The target is a pyrin domain-containing protein from the carp Cyprinus carpio.

Target sequence: MAYVSEQHLAALDDLDTDKLKRFKWRLKNHYCLSSAALEKADAPDTVDLMMKRFGPEEAVKISVEILRKMNQNHVAEQLEDKHKQTGNRLMLKLSL

Starting nanobody, numbered sequentially along the chain: EVQLVESGGGLVQAGGSLRLSCVASGIISESNYLAWYRQPPGNERDWVATISLGIPQYADSVKGRFTVSRDNAKNTLYLQMNSLEPEDTATYYCWDDDRRIWGQGTLVTVSS

Co-folded model of the target and the binder:
């Protein structure tokens, strides 16, 4: 849903240009997301590319993993916690 | 030790339909995310659809044409593929998120 993509984008928006470049490097080299589009991607583009390749669940899990490897632990924790909360609220809403 | 086995792939003409099955050899939690991915020839594996607790999500390229579902009694995940296009040609893989395992894949070829 839109909330998952917005939470994911907020995490990548916290990265400056240099950190986003390092994030994209790990995407390319460790998760095989290699495309010309990624080289020019800003944060929203990167979220979209990850969603298309990995899907909503795996895209967030991969971002959390990369952020932790980059010592961006606070951003990673916030993303992980918000993702769990969004999943729980969606499940409760739809299972009524 | 749980294994996933896909089946139902084959050759089909554009506009046709296929139903893929993925049978798990063990019990799968209802809260688990089960997913379909596909790998076109010479390309990388891309996400197709995910289902958890009966709630499906789809890649934009397949919305309205593909339906993911599961039968918990049979430990089986399904992918109904309608209005197939040549661009849907790929090896289709089942993914179990809890166990982080892949199936062996089933080839779907869509001819024009």
């Amino acid at each position: 849903m839109a909330y998952v993509s917005e939470q994911h984008l907020a995490a990548l928006d916290d990265l400056d240009t240099d950190k986003l470049k390092r994030f994209k490097w790990r995407l390319k080299n460790h998760y095989c997301l290699s495309s010309a589009a990624l080289e020019k991607a800003d944060a929203p583009d990167t979220v979209d590319l990850m969603m298309k390749r990995f899907g909503p669940e795996e895209a967030v899990k991969i971002s959390v993993e990369i952020l932790r490897k980059m010592n961006q632990n606070h951003v990673a924790e916030q993303l992980e916690d918000k993702h769990k909360q969004t999943g729980n609220r969606l499940m409760l809403k739809l299972s009524l | 030790e749980v294994q996933l086995v896909e089946s139902g792939g084959g050759l089909v003409q554009a506009g046709g339909s296929l139903r893929l099955s993925c049978v798990a050899s063990g019990i799968i939690s209802e809260s688990n995310y089960l997913a379909w991915y596909r790998q076109p020839p010479g390309n990388e594996r891309d996400w197709v659809a995910t289902i958890s607790l009966g709630i499906p999500q789809y890649a934009d390229s397949v919305k309205g044409r593909f339906t993911v579902s599961r039968d918990n009694a049979k430990n089986t995940l399904y992918l109904q593929m309608n209005s197939l296009e040549p661009e849907d040609t790929a090896t289709y893989y089942c993914w179990d998120d809890d166990r982080r395992i892949w199936g062996q894949g089933t080839l779907v070829t869509v001819s024009s």

Every structure and change in binding described here is a computed prediction, not a measurement.

## Step 1: Position 97

With D97I, is the nanobody predicted to hold onto the target as well as before? Yes, and even better. Its Asp97, in CDR3, forms a salt bridge with target Lys61 but sits near the like charge of target Glu58. Ile97 instead packs against target Glu57 and makes a backbone hydrogen bond to Lys61. Elsewhere, binder Ile55 meets target Leu90, and binder Arg100 gains a salt bridge with target Glu65. Shedding a negative charge beside an acidic patch probably helps. This variant becomes the parent.

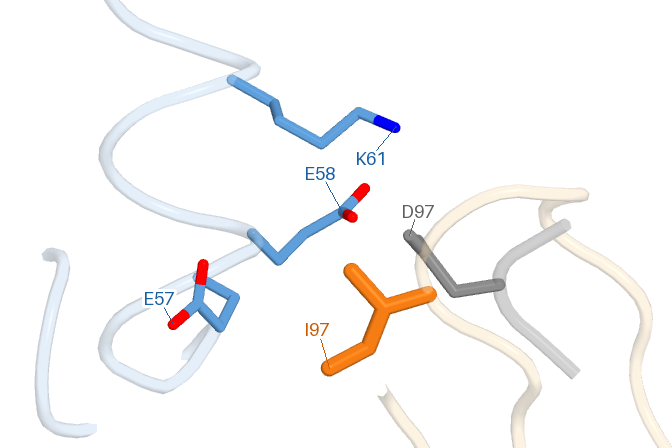
D97I beside target Glu57, Glu58 and Lys61, with the old side chain gray, the new one orange and the target's residues blue. Only one of the repeated predictions is pictured each time, with dashes for its possible hydrogen bonds; the text goes by what most predictions agree on, which may be fewer bonds.

## Step 2: Positions 33 and 100

Does Y33L+R100Y make this a weaker binder in the prediction? Yes, much weaker. In the parent, Tyr33 of CDR1 rests on target Glu57, while Arg100 of CDR3 forms salt bridges with target Glu58 and Glu65. The variant cannot be placed reliably on the target. Losing that charge pairing is a plausible cause, but the mutations come together, so we cannot apportion blame.

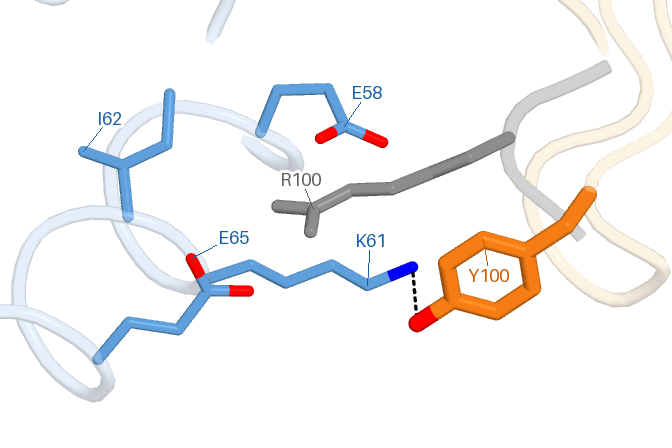
R100Y with target Glu58, Lys61, Ile62 and Glu65.

## Step 3: Position 100

Would R100P make a stronger or a weaker candidate? Weaker, the prediction suggests. Proline has neither arginine's reach nor its charge, and it keeps no consistent contact with the target. The binder's salt bridges to target Glu58 and Glu65 appear to be worth more than relief from the like charge of nearby target Lys61.

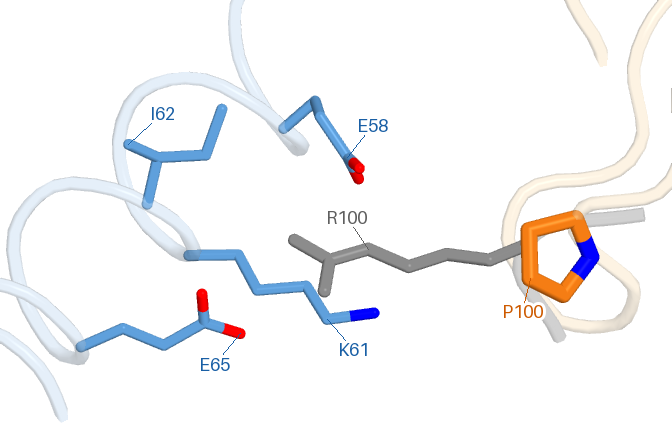
R100P with target Glu58, Lys61, Ile62 and Glu65.

## Step 4: Positions 33 and 97

Suppose Y33F+I97H were present: would we expect a poorer binder? Yes, a poorer one. Binder Phe33 still lies against target Glu57. His97 packs on target Glu57 and Glu58 and hydrogen-bonds to the latter, but isoleucine's backbone bond to target Lys61 is gone, as is binder Arg100's salt bridge with target Glu65. The new contacts may not repay those losses, though either mutation could be responsible.

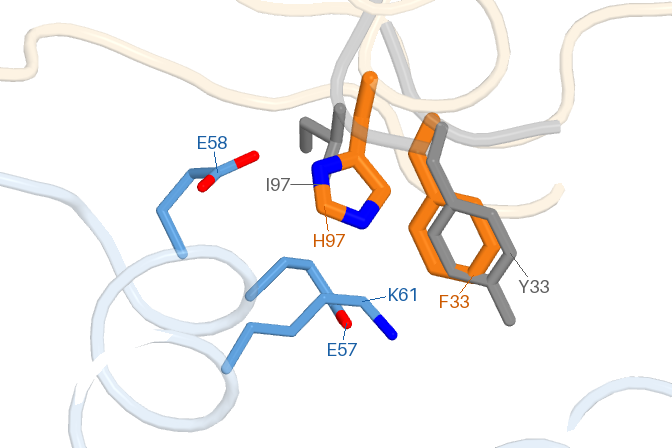
I97H and Y33F with target Glu57, Glu58 and Lys61.

## Step 5: Position 100

Relative to the parent, would R100L be expected to raise or lower binding? Lower it, most likely, and by a lot. Leucine cannot pair with target Glu58 and Glu65 as binder Arg100 does, and no dependable binding arrangement emerges. A hydrophobic side chain seems a poor match for this charged stretch of helix.

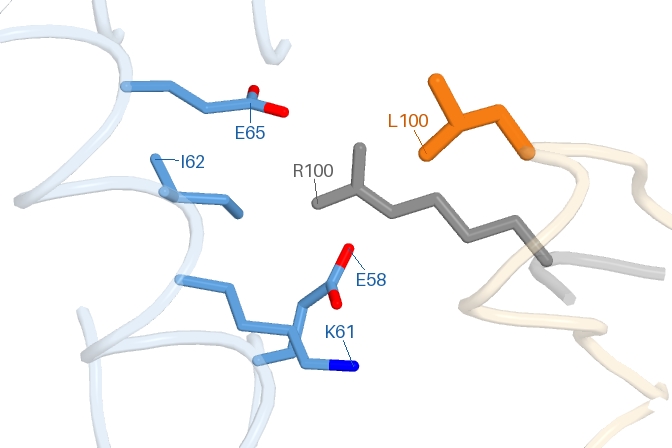
R100L with target Glu58, Lys61, Ile62 and Glu65.

## Step 6: Positions 57 and 97

Does Q57S+I97R reduce the predicted affinity? Yes, sharply. The parent's Gln57, in CDR2, only grazes target Met1 and Pro56, whereas its Ile97 engages target Glu57 and Lys61. The variant's position on the target is uncertain. Arginine might look suited to the nearby glutamates, yet it could also repel Lys61, and the serine's share of the loss is unknown.

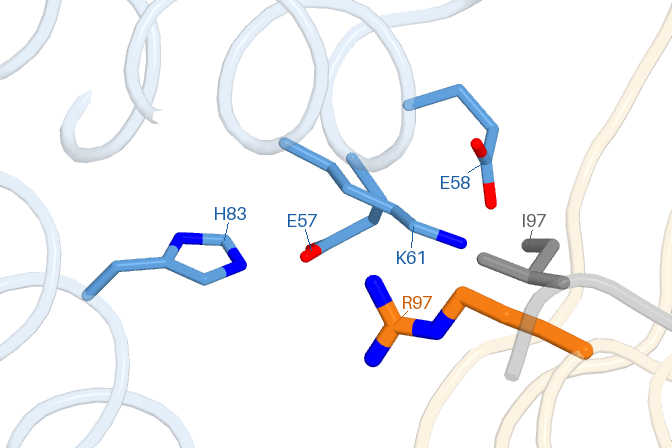
I97R with target Glu57, Glu58, Lys61 and His83.

## Step 7: Position 57

Is the Q57Y variant modelled to hold on as well as the parent? Yes, about as well. Where binder Gln57 merely brushes the target, the larger tyrosine packs against target Met1, and binder Ser52 now meets target Glu57. Added contact does not always bring a predicted gain, and the parent keeps its glutamine.

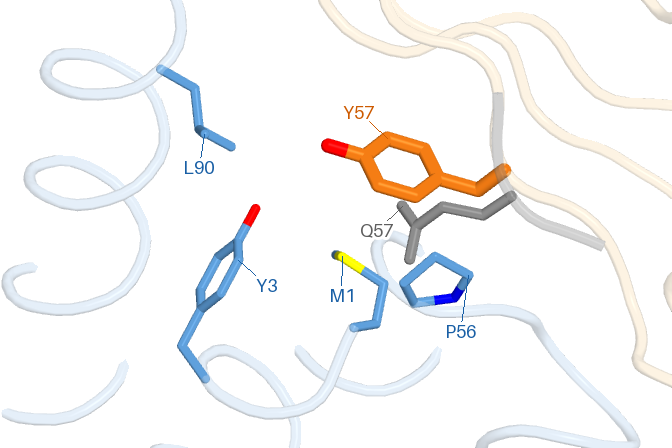
Q57Y with target Met1, Tyr3, Pro56 and Leu90.

## Step 8: Position 100

Is R100F predicted to make the nanobody a weaker binder? Yes, far weaker. Phenylalanine offers bulk but no charge to replace binder Arg100's salt bridges with target Glu58 and Glu65, and the complex has no trustworthy arrangement. Size alone apparently cannot do arginine's job.

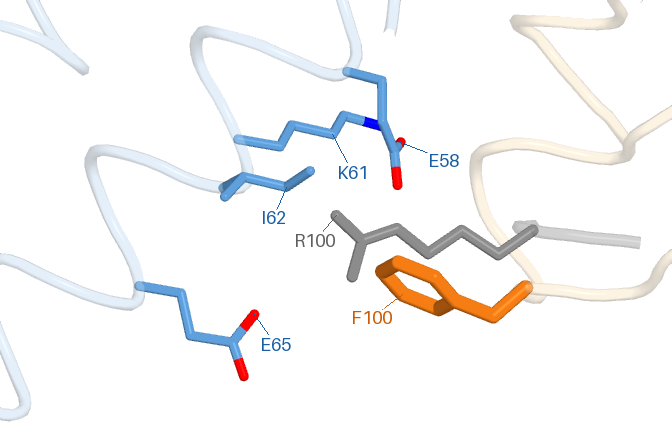
R100F with target Glu58, Lys61, Ile62 and Glu65.

## Step 9: Position 33

Would Y33D be a stronger or a weaker candidate for binding? Weaker, by the computed comparison. Binder Tyr33 lays its ring against target Glu57, while aspartate gives up that packing and brings a negative charge close to the glutamate. Repulsion is a likely contributor.

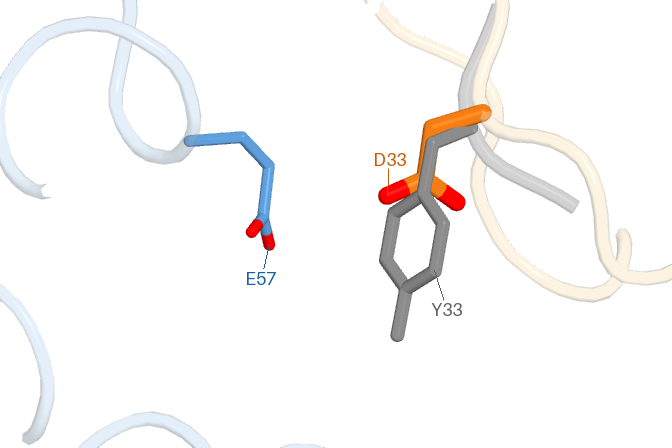
Y33D with target Glu57.

## Step 10: Positions 33 and 55

Suppose we make Y33W+I55T: does predicted binding become poorer? Yes, it does. Binder Trp33 preserves the packing on target Glu57. In CDR2, however, Ile55 sits against target Leu90, which the smaller, more polar threonine hardly reaches. That thinner hydrophobic contact may explain the decline, although we cannot clear the tryptophan.

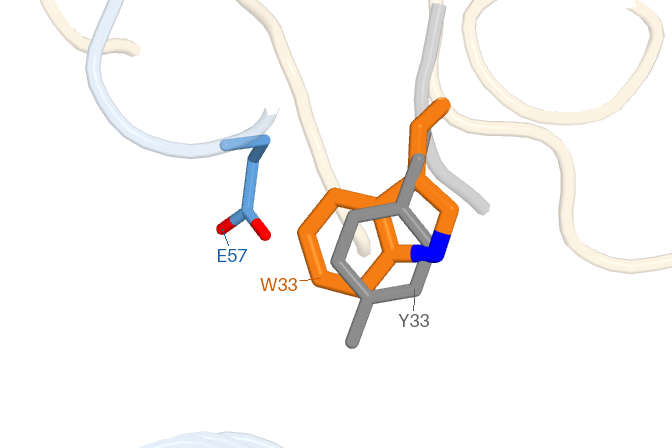
Y33W with target Glu57.

## Step 11: Position 55

Compared with the parent, should we expect I55L to raise or lower binding? Neither; it would likely stay about the same. Binder Leu55 packs on target Leu90 just as isoleucine does, and binder Arg45, in the framework, adds a backbone hydrogen bond to target Arg53. Either hydrophobic shape seems acceptable, and Ile55 stays.

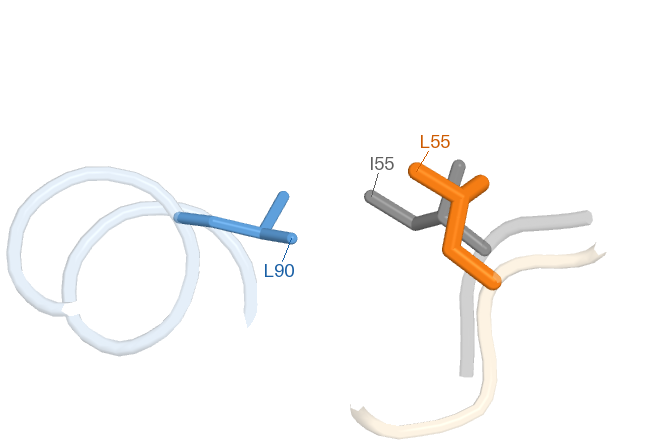
I55L with target Leu90.

## Step 12: Position 98

Does D98E reduce the computed affinity? No, it raises it. This CDR3 mutation keeps the negative charge and lengthens the side chain by one carbon. Both aspartate and glutamate make only glancing contact with target Lys61, so the contacts do not explain the gain. The parent now carries D97I+D98E.

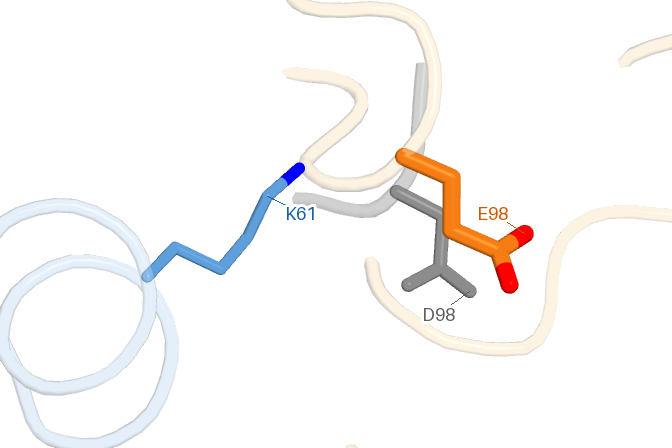
D98E with target Lys61.

## Step 13: Positions 53 and 100

With L53W+R100D, is the binder expected to hold on as well as before? No, much less well. The parent's Leu53, in CDR2, packs on target Gly87 and Met91, and its Arg100 pairs with target Glu58 and Glu65. The variant finds no convincing placement. Aspartate would face acids with an acid, and tryptophan might crowd its neighbors, but this step cannot separate those effects.

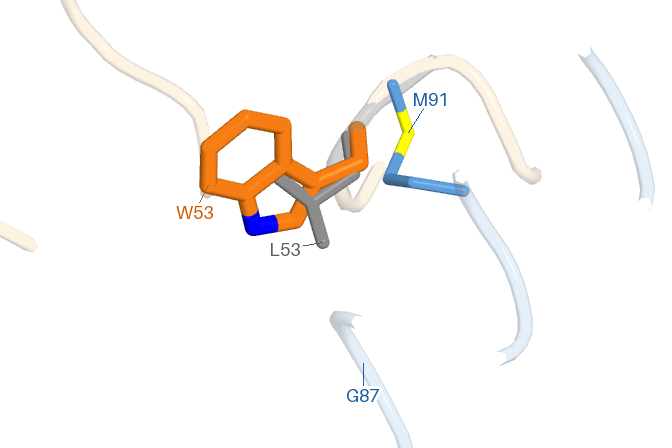
L53W with target Gly87 and Met91, the variant laid onto the parent's pose.

## Step 14: Positions 53 and 95

Does L53N+W95Y make a weaker binder in the model? No, a stronger one. Binder Asn53 keeps leucine's contact with target Met91 but leaves target Gly87. In CDR3, Tyr95 packs on target Glu58 as tryptophan does and adds a hydrogen bond to it, a natural role for a tyrosine hydroxyl. Target Lys61 also gains a backbone hydrogen bond from binder Glu98 and packing from binder Arg100. This closer fit may account for the improvement, but neither mutation is tested alone. Both join the parent.

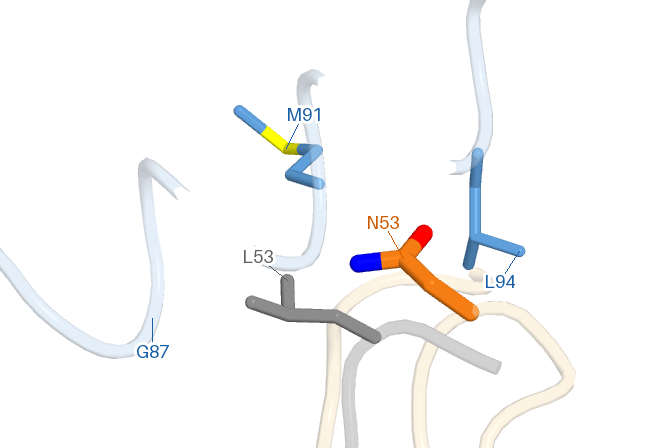
L53N with target Gly87, Met91 and Leu94.

## Step 15: Position 33

Would Y33H give a stronger or a weaker candidate? Neither; the prediction is about equivalent. Binder His33 only skims target Glu57, where tyrosine packs against it. Close packing here thus seems dispensable, which suggests that aspartate's earlier trouble lies more in its charge. The parent retains Tyr33.

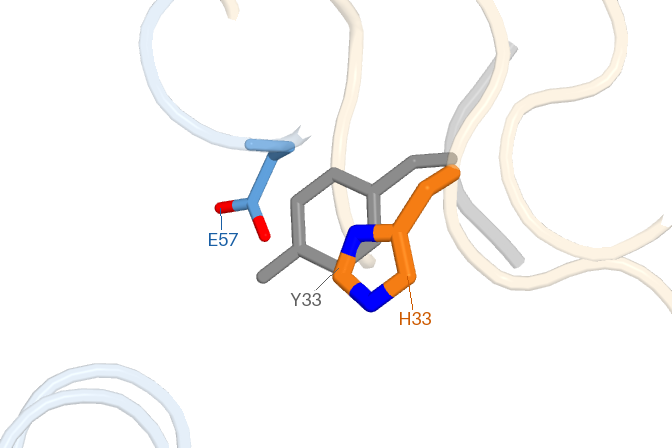
Y33H with target Glu57.

## Step 16: Position 100

Suppose R100W were present: would the model show a poorer binder? Yes, a far poorer one. Binder Arg100 now packs along target Lys61 as well as pairing with target Glu58 and Glu65. With tryptophan there, no reliable complex is predicted, presumably because even a large ring cannot replace the positive charge.

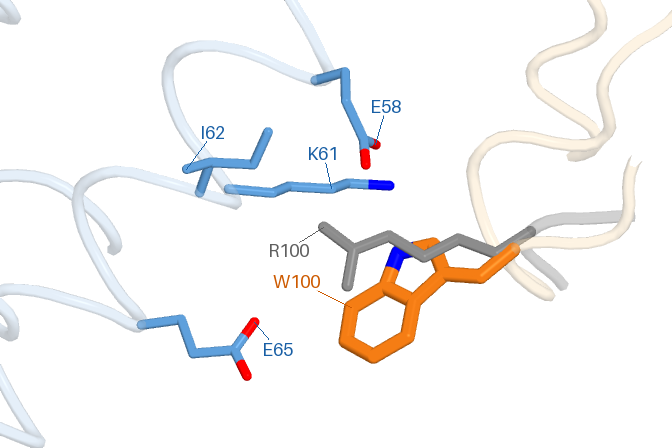
R100W with target Glu58, Lys61, Ile62 and Glu65.

## Step 17: Positions 55 and 100

Would I55S+R100M be expected to raise or lower binding relative to the parent? Lower it, most likely, and greatly. Binder Ile55 packs on target Leu90 and Leu94, whereas serine makes no lasting contact. Met100, long but uncharged, loses arginine's salt bridges and just brushes target Lys61. Both losses may contribute.

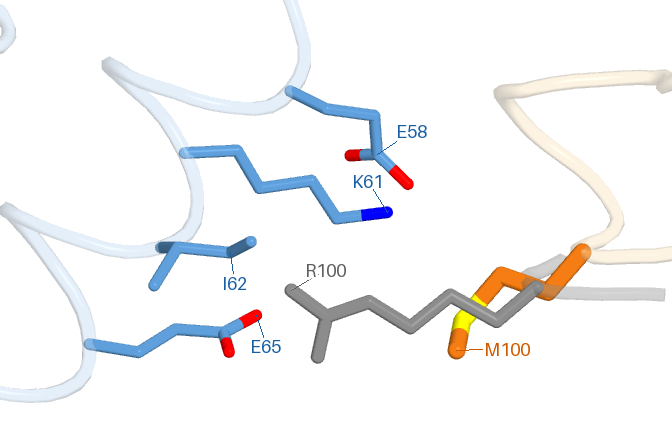
R100M with target Glu58, Lys61, Ile62 and Glu65.

## What this target wants

The best design is the one from step 14, carrying L53N+W95Y+D97I+D98E. It is predicted to bind far better than the starting nanobody, with moderate confidence in the modelled interface.

Final sequence: EVQLVESGGGLVQAGGSLRLSCVASGIISESNYLAWYRQPPGNERDWVATISNGIPQYADSVKGRFTVSRDNAKNTLYLQMNSLEPEDTATYYCYDIERRIWGQGTLVTVSS

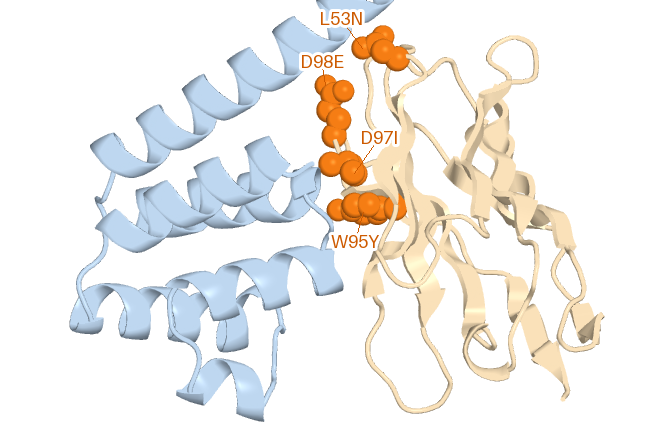
The whole final complex, with the target pale blue, the binder pale orange and the side chains that differ from the start as orange spheres.

The predictions favor a CDR3 matched to the charged helix bearing target Glu57, Glu58, Lys61 and Glu65. Above all, they favor arginine at binder position 100, since every variant lacking it fares worse. Uncharged isoleucine is preferred to aspartate at 97, and glutamate to aspartate at 98. Tyr95, which hydrogen-bonds to target Glu58, is favored in combination with Asn53, which rests on target Met91.

In CDR2, the models favor hydrophobic isoleucine or leucine at 55, facing target Leu90. Binder position 33 accepts tyrosine or histidine, and 57 accepts glutamine or tyrosine. The framework also carries part of the modelled interface, though no step mutates it: binder Tyr37 and Trp47 lie against the target's stretch from Lys52 to Pro56, and binder Glu44 and Arg45 engage target Arg53.

The predictions argue against replacing binder Arg100, against putting an acid at 33 or 97 beside the target's glutamates and, less certainly, against small polar residues at 55.